A surface crowded with arginine and lysine poses an electrostatic problem: a binder must compensate for the water it strips from these charges, while also fitting the histidine, tyrosines and isoleucines among them. Here that surface belongs to a bacterial DUF4258 domain-containing protein, and the binder is an antibody Fv. All structures and effects are computational predictions, with no binding measured.

Target sequence: MQLTRHAEYRARKRCLPLDVVATIYEFGTPRHSRGAASLTLDRQAIDLAADGDRTRRDRLGRYCGAYVIVGDGDQIITAARRTRRFRQ

Starting design: VH: QVQLQESGPGLVKPSETLSLTCAVSGYSVTDDVDWGWIRQPPGKGLEWIGSIDNFGDTDYNPSLKSRVTISVDTSKNQFSLKLSSVTAADTAVYYCAGTGLYETQFKNWGQGTLVTVSS VL: QSVLTQPPSVSAAPGQKVTISCSGSSSNIGNNVVSWYQQLPGTAPKRLIYDNKPSSSGIPDRFSGSKSGTSATLGITGLQTGDEADYYCGTLDDKNNTVFGGGTKLEIK

In silico complex, binder last:
């Protein structure tokens, strides 16, 4: 997993731990919107990553809706959390 | 399509505050887009002034940081620039811009507005 | 004294190809994606290239971008008189500040 400096900066600013970023990179649900491809930590991805571990499932649940954008050379070019009004 | 339009006074007196607003359509200012201001003195290159993200976090050009404020008005779908204590060196075309959705660098630009600082 | 260094100008005849270089460091180009902008006289910049790919489907294939180490390159083939413009590279630095090159004037002769 390789991050641009911006992706590291944005993850830190948004209080998105890098281990969660790595989890999104490995287990995130692919989505395509407006020509962009993302990996999203949705309910399905959380359940897959937790693999029956309730503590991990509960922790990952705090970050539901977080996503990464993968660019050229499979580098993570940004990572984000949804705003409070998009936490549904 | 995404459209951005600058507005504000074209003439500002030295020592006063330059104040510009950017009206956004096609996106919400709360979308995952970074919003920014860039200026270009006549005949010169582009100079980034600052940016604001959809969480309200700002980054400012270190050379301007003490004089710059960027803010968002979500109710009007606008963001703004205030640059205090202007001098003739602040005469430039001012652009507002936004990144693409989920992108890290500016894509959509306003037409630009010339601001002249004259005594 | 731009953080990113570009040649001040380049020139070529119609139909030819050119490259425009952008030289930076590990604190910017080396660790962040690069964009290229075209500024036609009297207009706002238009993004041509983002992360070494066309910025949108409307960008002609004759524009291309690449990056190696701490340098980036814009390639333009099949030059047309309408390509006469200023070209800027841009990226982010390690502090998430946007930085631009000084610009390159392309003359078609």
């Amino acid at each position: 997993m390789q991050l641009t400096r911006h992706a590291e900066y944005r993850a830190r600013k948004r209080c998105l731990p890098l281990d969660v970023v790595a989890t999104i990179y490995e287990f995130g649900t692919p989505r395509h919107s407006r020509g962009a491809a993302s990996l999203t930590l949705d309910r399905q991805a959380i359940d897959l990553a937790a693999d029956g571990d309730r503590t991990r499932r509960d922790r990952l649940g705090r970050y539901c809706g977080a996503y990464v954008i993968v660019g050229d050379g499979d580098q993570i070019i940004t990572a984000a959390r949804r705003t409070r009004r998009f936490r549904q | 399509q995404v459209q951005l339009q600058e507005s504000g006074p074209g003439l500002v007196k030295p020592s006063e505050t330059l104040s510009l607003t950017c009206a956004v359509s096609g996106y919400s200012v709360t979308d995952d887009v970074d919003w920014g201001w860039i200026r270009q003195p006549p005949g010169k290159g582009l100079e980034w002034i600052g940016s604001i993200d959809n969480f309200g976090d700002t980054d400012y050009n270190p050379s301007l940081k003490s004089r710059v404020t960027i803010s968002v008005d979500t109710s009007k779908n606008q963001f703004s620039l205030k640059l205090s204590s202007v001098t003739a060196a602040d005469t430039a075309v001012y652009y507002c811009a936004g990144t693409g959705l989920y992108e890290t660098q500016f894509k959509n630009w306003g037409q630009g507005t010339l601001v002249t600082v004259s005594s | 004294q731009s953080v990113l260094t570009q040649p001040p100008s380049v020139s070529a005849a119609p139909g030819q190809k050119v490259t425009i270089s952008c030289s930076g460091s590990s604190s910017n180009i080396g660790n962040n994606v690069v964009s290229w902008y075209q500024q036609l006289p009297g207009t706002a910049p238009k993004r041509l290239i983002y992360d070494n790919k066309p910025s949108s489907s409307g960008i002609p294939d004759r524009f291309s971008g690449s990056k190696s180490g701490t340098s980036a390159t814009l390639g333009i083939t099949g030059l047309q008189t309408g390509d006469e413009a200023d070209y800027y590279c841009g990226t982010l630095d390690d502090k998430n500040n946007t930085v631009f090159g000084g610009g390159t004037k392309l003359e078609i002769k």

Numbering is sequential along each chain, and binder residues are labelled heavy or light. Each variant is made from and compared with the incumbent, the best design so far.

## Variant 1

Problem: What follows from heavy Asp59 to Ser in CDR-H2 and light Tyr50 to Lys in the framework?

Solution: Predicted affinity is much lower, so the starting design stays. Heavy Asp59 hydrogen-bonds to target Tyr9, and light Tyr50 rests against target Ile77. The variant cannot be placed reliably, leaving the cause unclear.

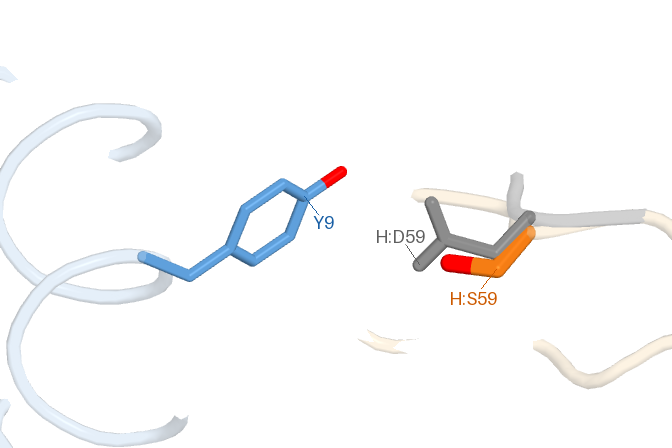
Heavy Asp59 to Ser near target Tyr9, with the old side chain gray, the new orange and target residues blue. The close-ups each come from a single predicted structure, whose polar contacts are dashed; some don't hold up in repeat predictions, and the text doesn't count them.

## Variant 2

Problem: How do heavy Tyr102 to Glu and heavy Glu103 to Thr, both in CDR-H3, fare?

Solution: The pair is predicted to be beneficial and is carried forward. Heavy 102 trades packing on target Ala36, Tyr67 and Ile69 for Ile77. Heavy 103, previously without a steady partner, now hydrogen-bonds to target His6, Arg10 and Thr78. A short hydroxyl side chain may suit this polar cluster, though neither substitution is tested alone.

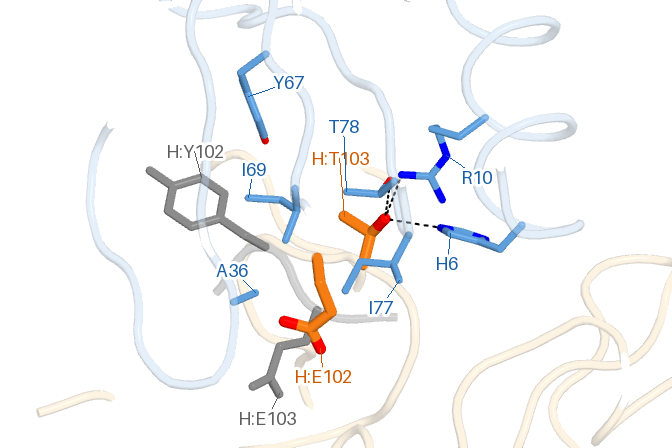
Heavy Tyr102 to Glu and Glu103 to Thr near target His6, Arg10, Tyr67, Ile77 and Thr78.

## Variant 3

Problem: What do light Lys95 to Glu and light Asn96 to Asp do in CDR-L3?

Solution: Predicted affinity is about the same, and the incumbent stays. Light 95 only grazes target Tyr9 either way. Light Asp96 keeps the hydrogen bond to target His6 and adds a salt bridge with target Arg10, without evident net gain.

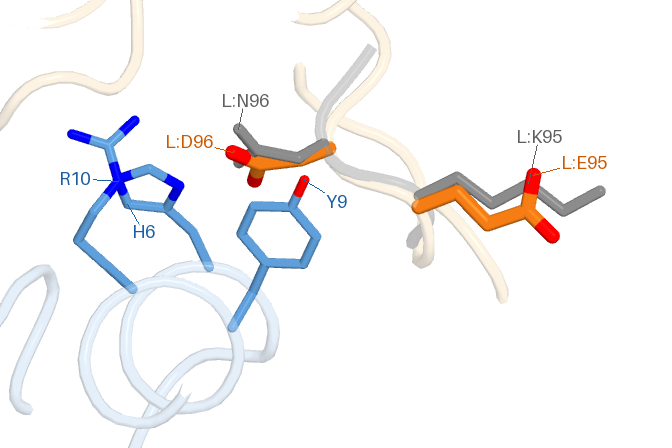
Light Lys95 to Glu and Asn96 to Asp near target His6, Tyr9 and Arg10.

## Variant 4

Problem: What happens with heavy Phe55 to Gln in CDR-H2 and light Asn32 to Gln in CDR-L1?

Solution: These are predicted to be neutral and are not kept. Heavy Gln55 loses packing on target Thr83 but still lies against target Arg14, adding a hydrogen bond. Light Gln32 preserves the bond to the target His6 backbone, suggesting either amide serves.

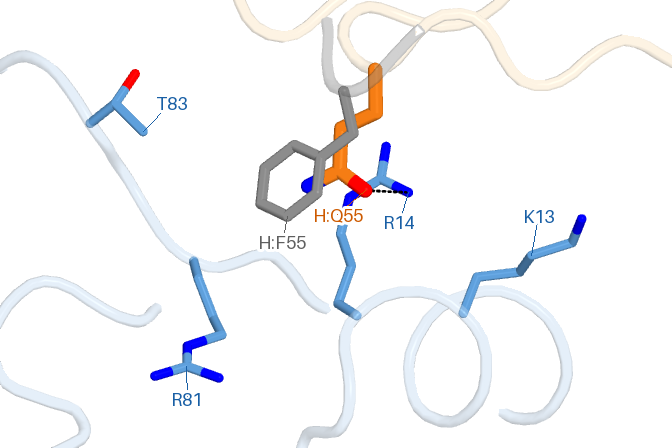
Heavy Phe55 to Gln near target Lys13, Arg14, Arg81 and Thr83.

## Variant 5

Problem: How does light Tyr50 to Arg fare alongside light Asn96 to Ser?

Solution: The pair is predicted to be tolerated, without displacing the incumbent. Light Arg50 retains packing on target Ile77 and gains a salt bridge with target Asp72, while light Ser96 preserves contacts with target His6 and Tyr9. The ring at light 50 appears dispensable.

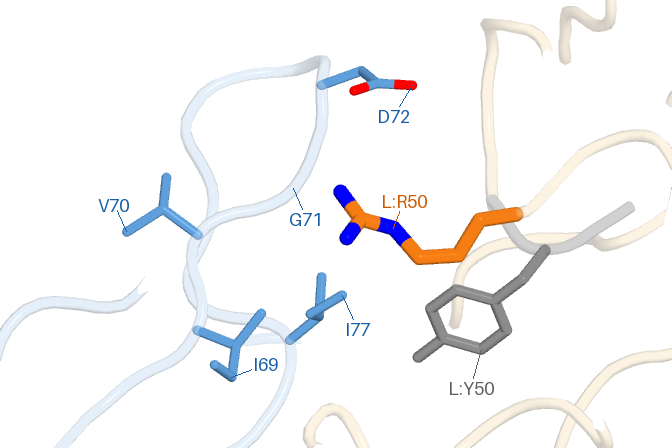
Light Tyr50 to Arg near target Asp72 and Ile77.

## Variant 6

Problem: What results from heavy Thr103 to Glu, plus light Asn31 to Asp in CDR-L1?

Solution: The variant is predicted to be strongly deleterious and is discarded. In the incumbent, heavy Thr103 bonds to the polar cluster and light Asn31 pairs backbones with target Arg5. No reliable pose emerges, so poor accommodation of the longer glutamate is only a possibility.

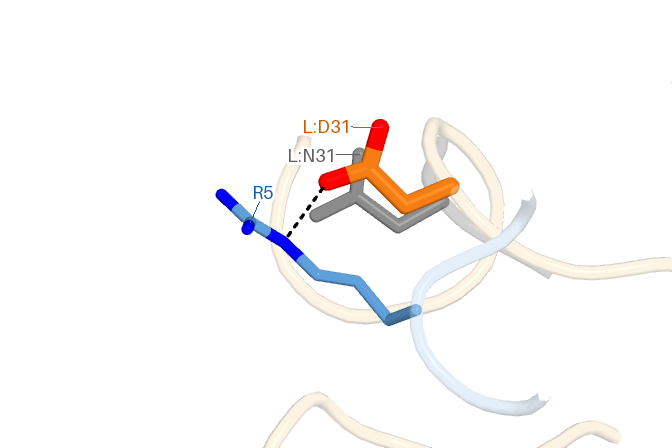
Light Asn31 to Asp near target Arg5.

## Variant 7

Problem: What about heavy Phe55 to Arg, with light Asp51 to His in CDR-L2?

Solution: Predicted affinity is far lower, and the incumbent stands. Light His51 keeps the hydrogen bond to the target Asp72 backbone. Heavy Arg55 puts a positive charge against target Arg14 in place of a neutral ring, making repulsion a plausible cause.

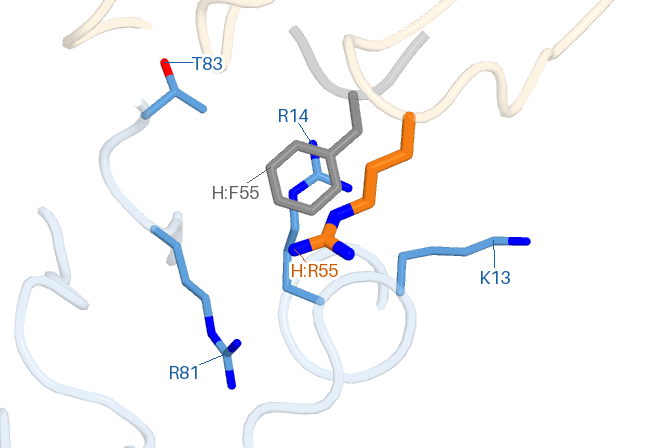
Heavy Phe55 to Arg near target Lys13, Arg14, Arg81 and Thr83.

## Variant 8

Problem: What is the effect of heavy Ser28 to Lys in CDR-H1 and light Ser56 to Asp in CDR-L2?

Solution: Predicted affinity is essentially unchanged, and neither is kept. Neither position engages the target steadily before or after, which probably explains the indifference.

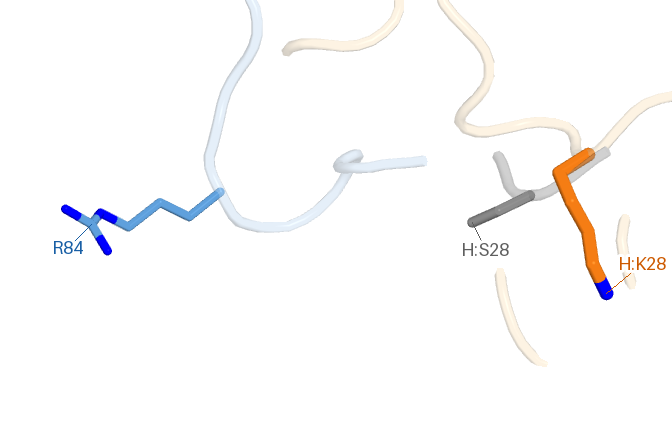
Heavy Ser28 to Lys with target Arg84.

## Variant 9

Problem: How do heavy Asn54 to Gln in CDR-H2 and light Ser57 to Asp in CDR-L2 fare?

Solution: Together they are predicted to be damaging and are dropped. Heavy Asn54 hydrogen-bonds to target Arg14 and Thr83, whereas the longer glutamine only brushes Arg14. The pose shifts, and heavy Thr103 loses its bonds to target His6. Light 57 has no steady contact either way, though an indirect effect remains possible.

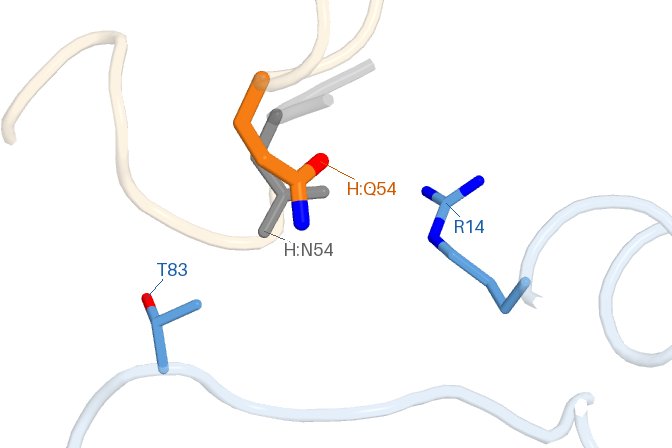
Heavy Asn54 to Gln near target Arg14 and Thr83.

## Variant 10

Problem: What follows from heavy Phe55 to Asp and heavy Glu102 to Tyr?

Solution: Predicted affinity is much lower, so the incumbent remains. Despite its complementary charge, heavy Asp55 scarcely reaches target Arg14, where the ring packs. Heavy 102 leaves target Ile77 for Ser33 and Ile69, and in the shifted pose heavy Thr103 loses its bonds to target His6 and Arg10. Either substitution could be responsible.

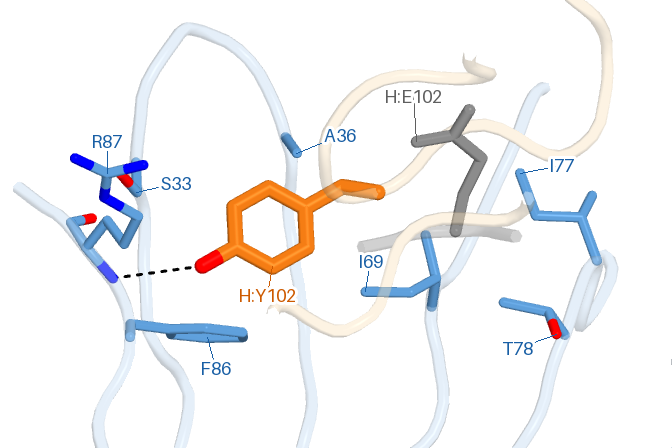
Heavy Glu102 to Tyr near target Ser33, Ile69 and Ile77.

## Variant 11

Problem: What do heavy Asp59 to Arg and light Asn96 to Ser do?

Solution: The combination is predicted to be neutral and is not adopted. Heavy Arg59 replaces the hydrogen bond to target Tyr9 with packing and approaches target Arg10, while light Ser96 maintains its position's contacts. A new salt bridge from heavy Asp57 to target Lys13 may offset the repulsion.

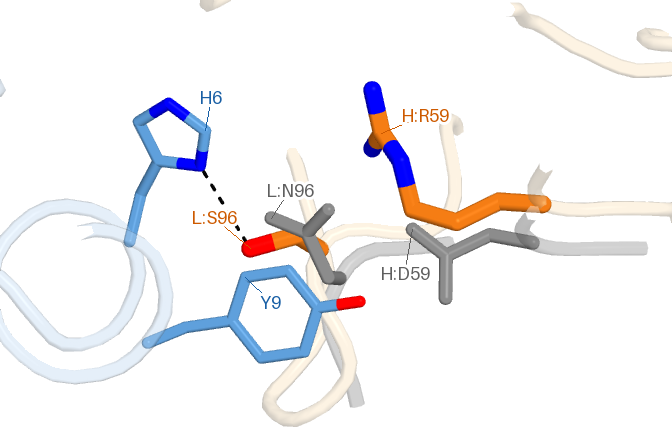
Heavy Asp59 to Arg and light Asn96 to Ser near target His6 and Tyr9.

## Variant 12

Problem: How does heavy Asp32 to Thr in CDR-H1 fare with heavy Glu102 to Arg?

Solution: This is predicted to be severely damaging and is rejected. In the incumbent, heavy Asp32 grazes target Tyr67 and Thr83, and heavy Glu102 lies against target Ile77. The basic site may repel the arginine, but there is no dependable pose to check.

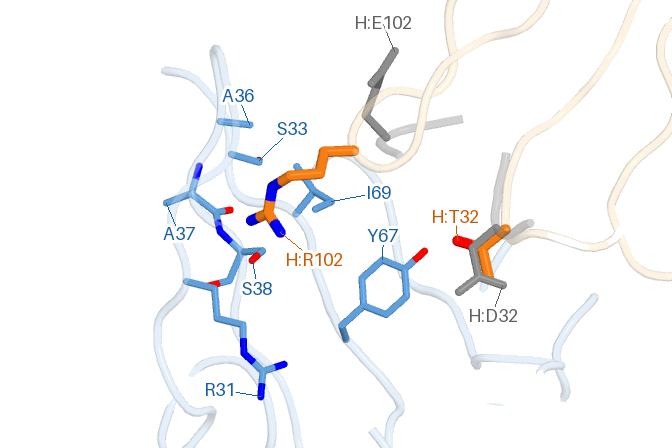
Heavy Asp32 to Thr and Glu102 to Arg, laid onto the incumbent's pose, near target Ser33, Tyr67 and Ile69.

## Variant 13

Problem: What happens with heavy Thr30 to Gln in CDR-H1 and light Ser57 to Asp?

Solution: Predicted affinity is lower, and the incumbent stays. Heavy 30 loses a glancing contact with target Thr83, light 57 still has no steady partner, and heavy Thr103 loses its bonds to target His6. Variant 9 shares that loss and light Asp57, but direct contacts do not explain the link.

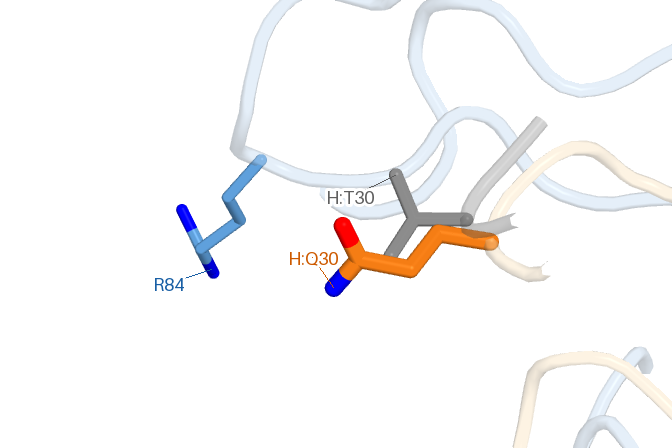
Heavy Thr30 to Gln with target Arg84.

## Variant 14

Problem: What results from heavy Gly100 to Glu in CDR-H3 and light Asn96 to Glu?

Solution: Predicted affinity is higher, making this the incumbent. Heavy 100, previously unengaged, packs against target Ala36. Light Glu96 keeps contacts with target His6 and Tyr9 and adds a salt bridge with target Arg10. Extra negative charge plausibly suits the site, although the same bridge brings no net gain in variant 3, and other contacts also rearrange.

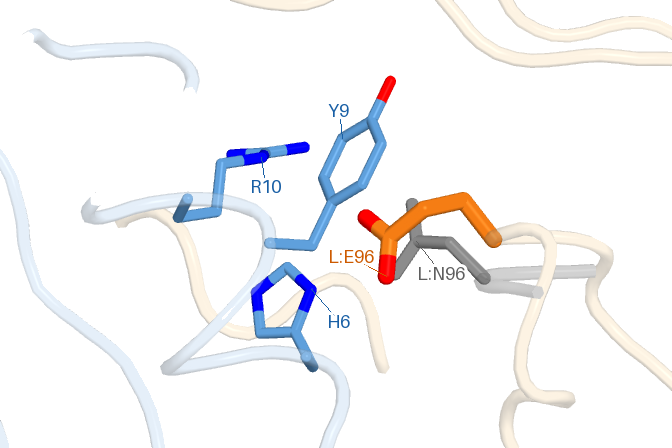
Light Asn96 to Glu near target His6, Tyr9 and Arg10.

## Variant 15

Problem: What about heavy Leu101 to Asp in CDR-H3 and light Pro54 to Lys in CDR-L2?

Solution: The pair is predicted to be advantageous and is carried forward. Heavy Leu101 covers target Ala36, Tyr67 and Ile69, while aspartate retains only Ile69. Light 54 goes from no steady contact to grazing target Gly35. The gain may be indirect: heavy Glu100 adds a backbone hydrogen bond to target Arg34, and heavy Thr103 settles against target Ile77 and Thr78.

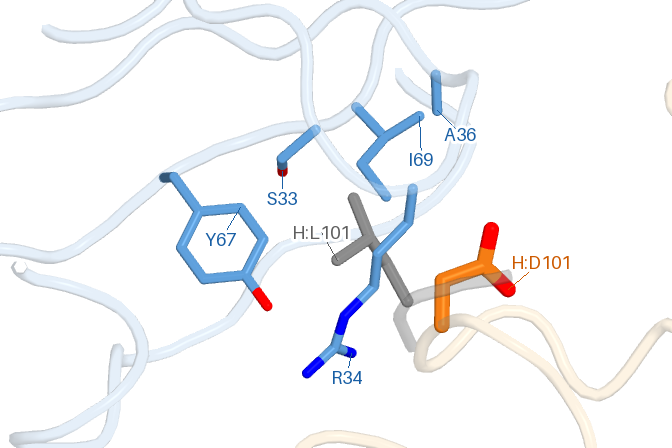
Heavy Leu101 to Asp near target Arg34, Ala36, Tyr67 and Ile69.

## Variant 16

Problem: How do heavy Phe55 to Asp and light Glu96 to Gly fare?

Solution: They are predicted to be strongly deleterious and are not kept. Heavy 55 lets go of target Arg14, and light Gly96 merely skims target His6 and Tyr9, losing its hydrogen bond. Heavy Glu102 also loses the salt bridges it makes in this incumbent with target Arg10 and Arg14. The smaller residues may leave the interface poorly supported.

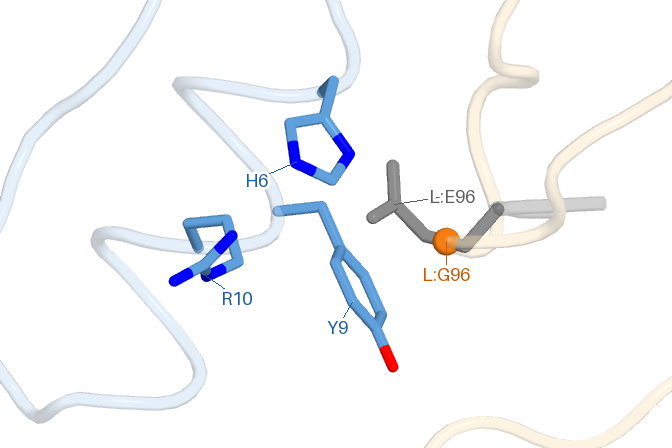
Light Glu96 to Gly near target His6, Tyr9 and Arg10.

## The design and its interface

The best design overall is variant 15: VH: QVQLQESGPGLVKPSETLSLTCAVSGYSVTDDVDWGWIRQPPGKGLEWIGSIDNFGDTDYNPSLKSRVTISVDTSKNQFSLKLSSVTAADTAVYYCAGTEDETTQFKNWGQGTLVTVSS VL: QSVLTQPPSVSAAPGQKVTISCSGSSSNIGNNVVSWYQQLPGTAPKRLIYDNKKSSSGIPDRFSGSKSGTSATLGITGLQTGDEADYYCGTLDDKENTVFGGGTKLEIK

It carries heavy Glu100, Asp101, Glu102 and Thr103 with light Lys54 and Glu96. Its predicted affinity is far higher than the starting design's, and its interface is confidently modelled.

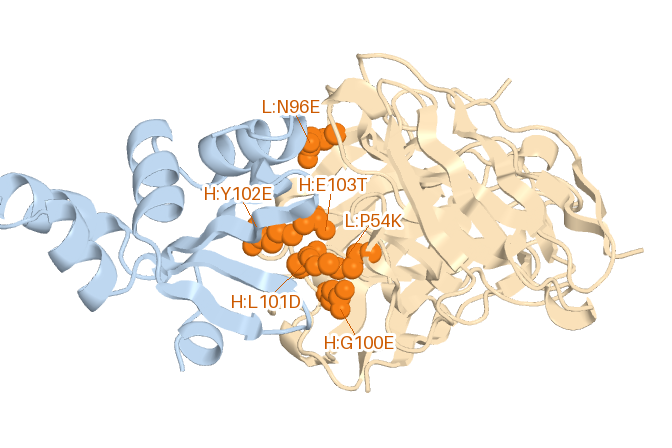
The final complex, with the target pale blue, the binder pale orange and side chains differing from the start as orange spheres.

The predictions favor an acidic CDR-H3, although paired substitutions leave individual contributions uncertain. Heavy Glu102 bridges target Arg10 and Arg14, heavy Glu100 and Asp101 meet target Arg34 and Ile69, and the compact heavy Thr103 fits against target Ile77 and Thr78. Heavy Asp34, heavy Asp53 and light Asp94 pair with target Arg10, Arg14 and Arg5, respectively.

Around these charges, the predictions favor an uncharged side chain that reaches target Arg14 at heavy 55 (Phe or Gln), the short amide at heavy 54, and a hydrogen-bonding partner for target His6 at light 96. They argue against combinations containing Arg or Asp at heavy 55, Arg or Tyr at heavy 102, Glu at heavy 103, Gly at light 96 or Asp at light 57. Even on this basic surface, the predicted value of negative charge depends on where it sits.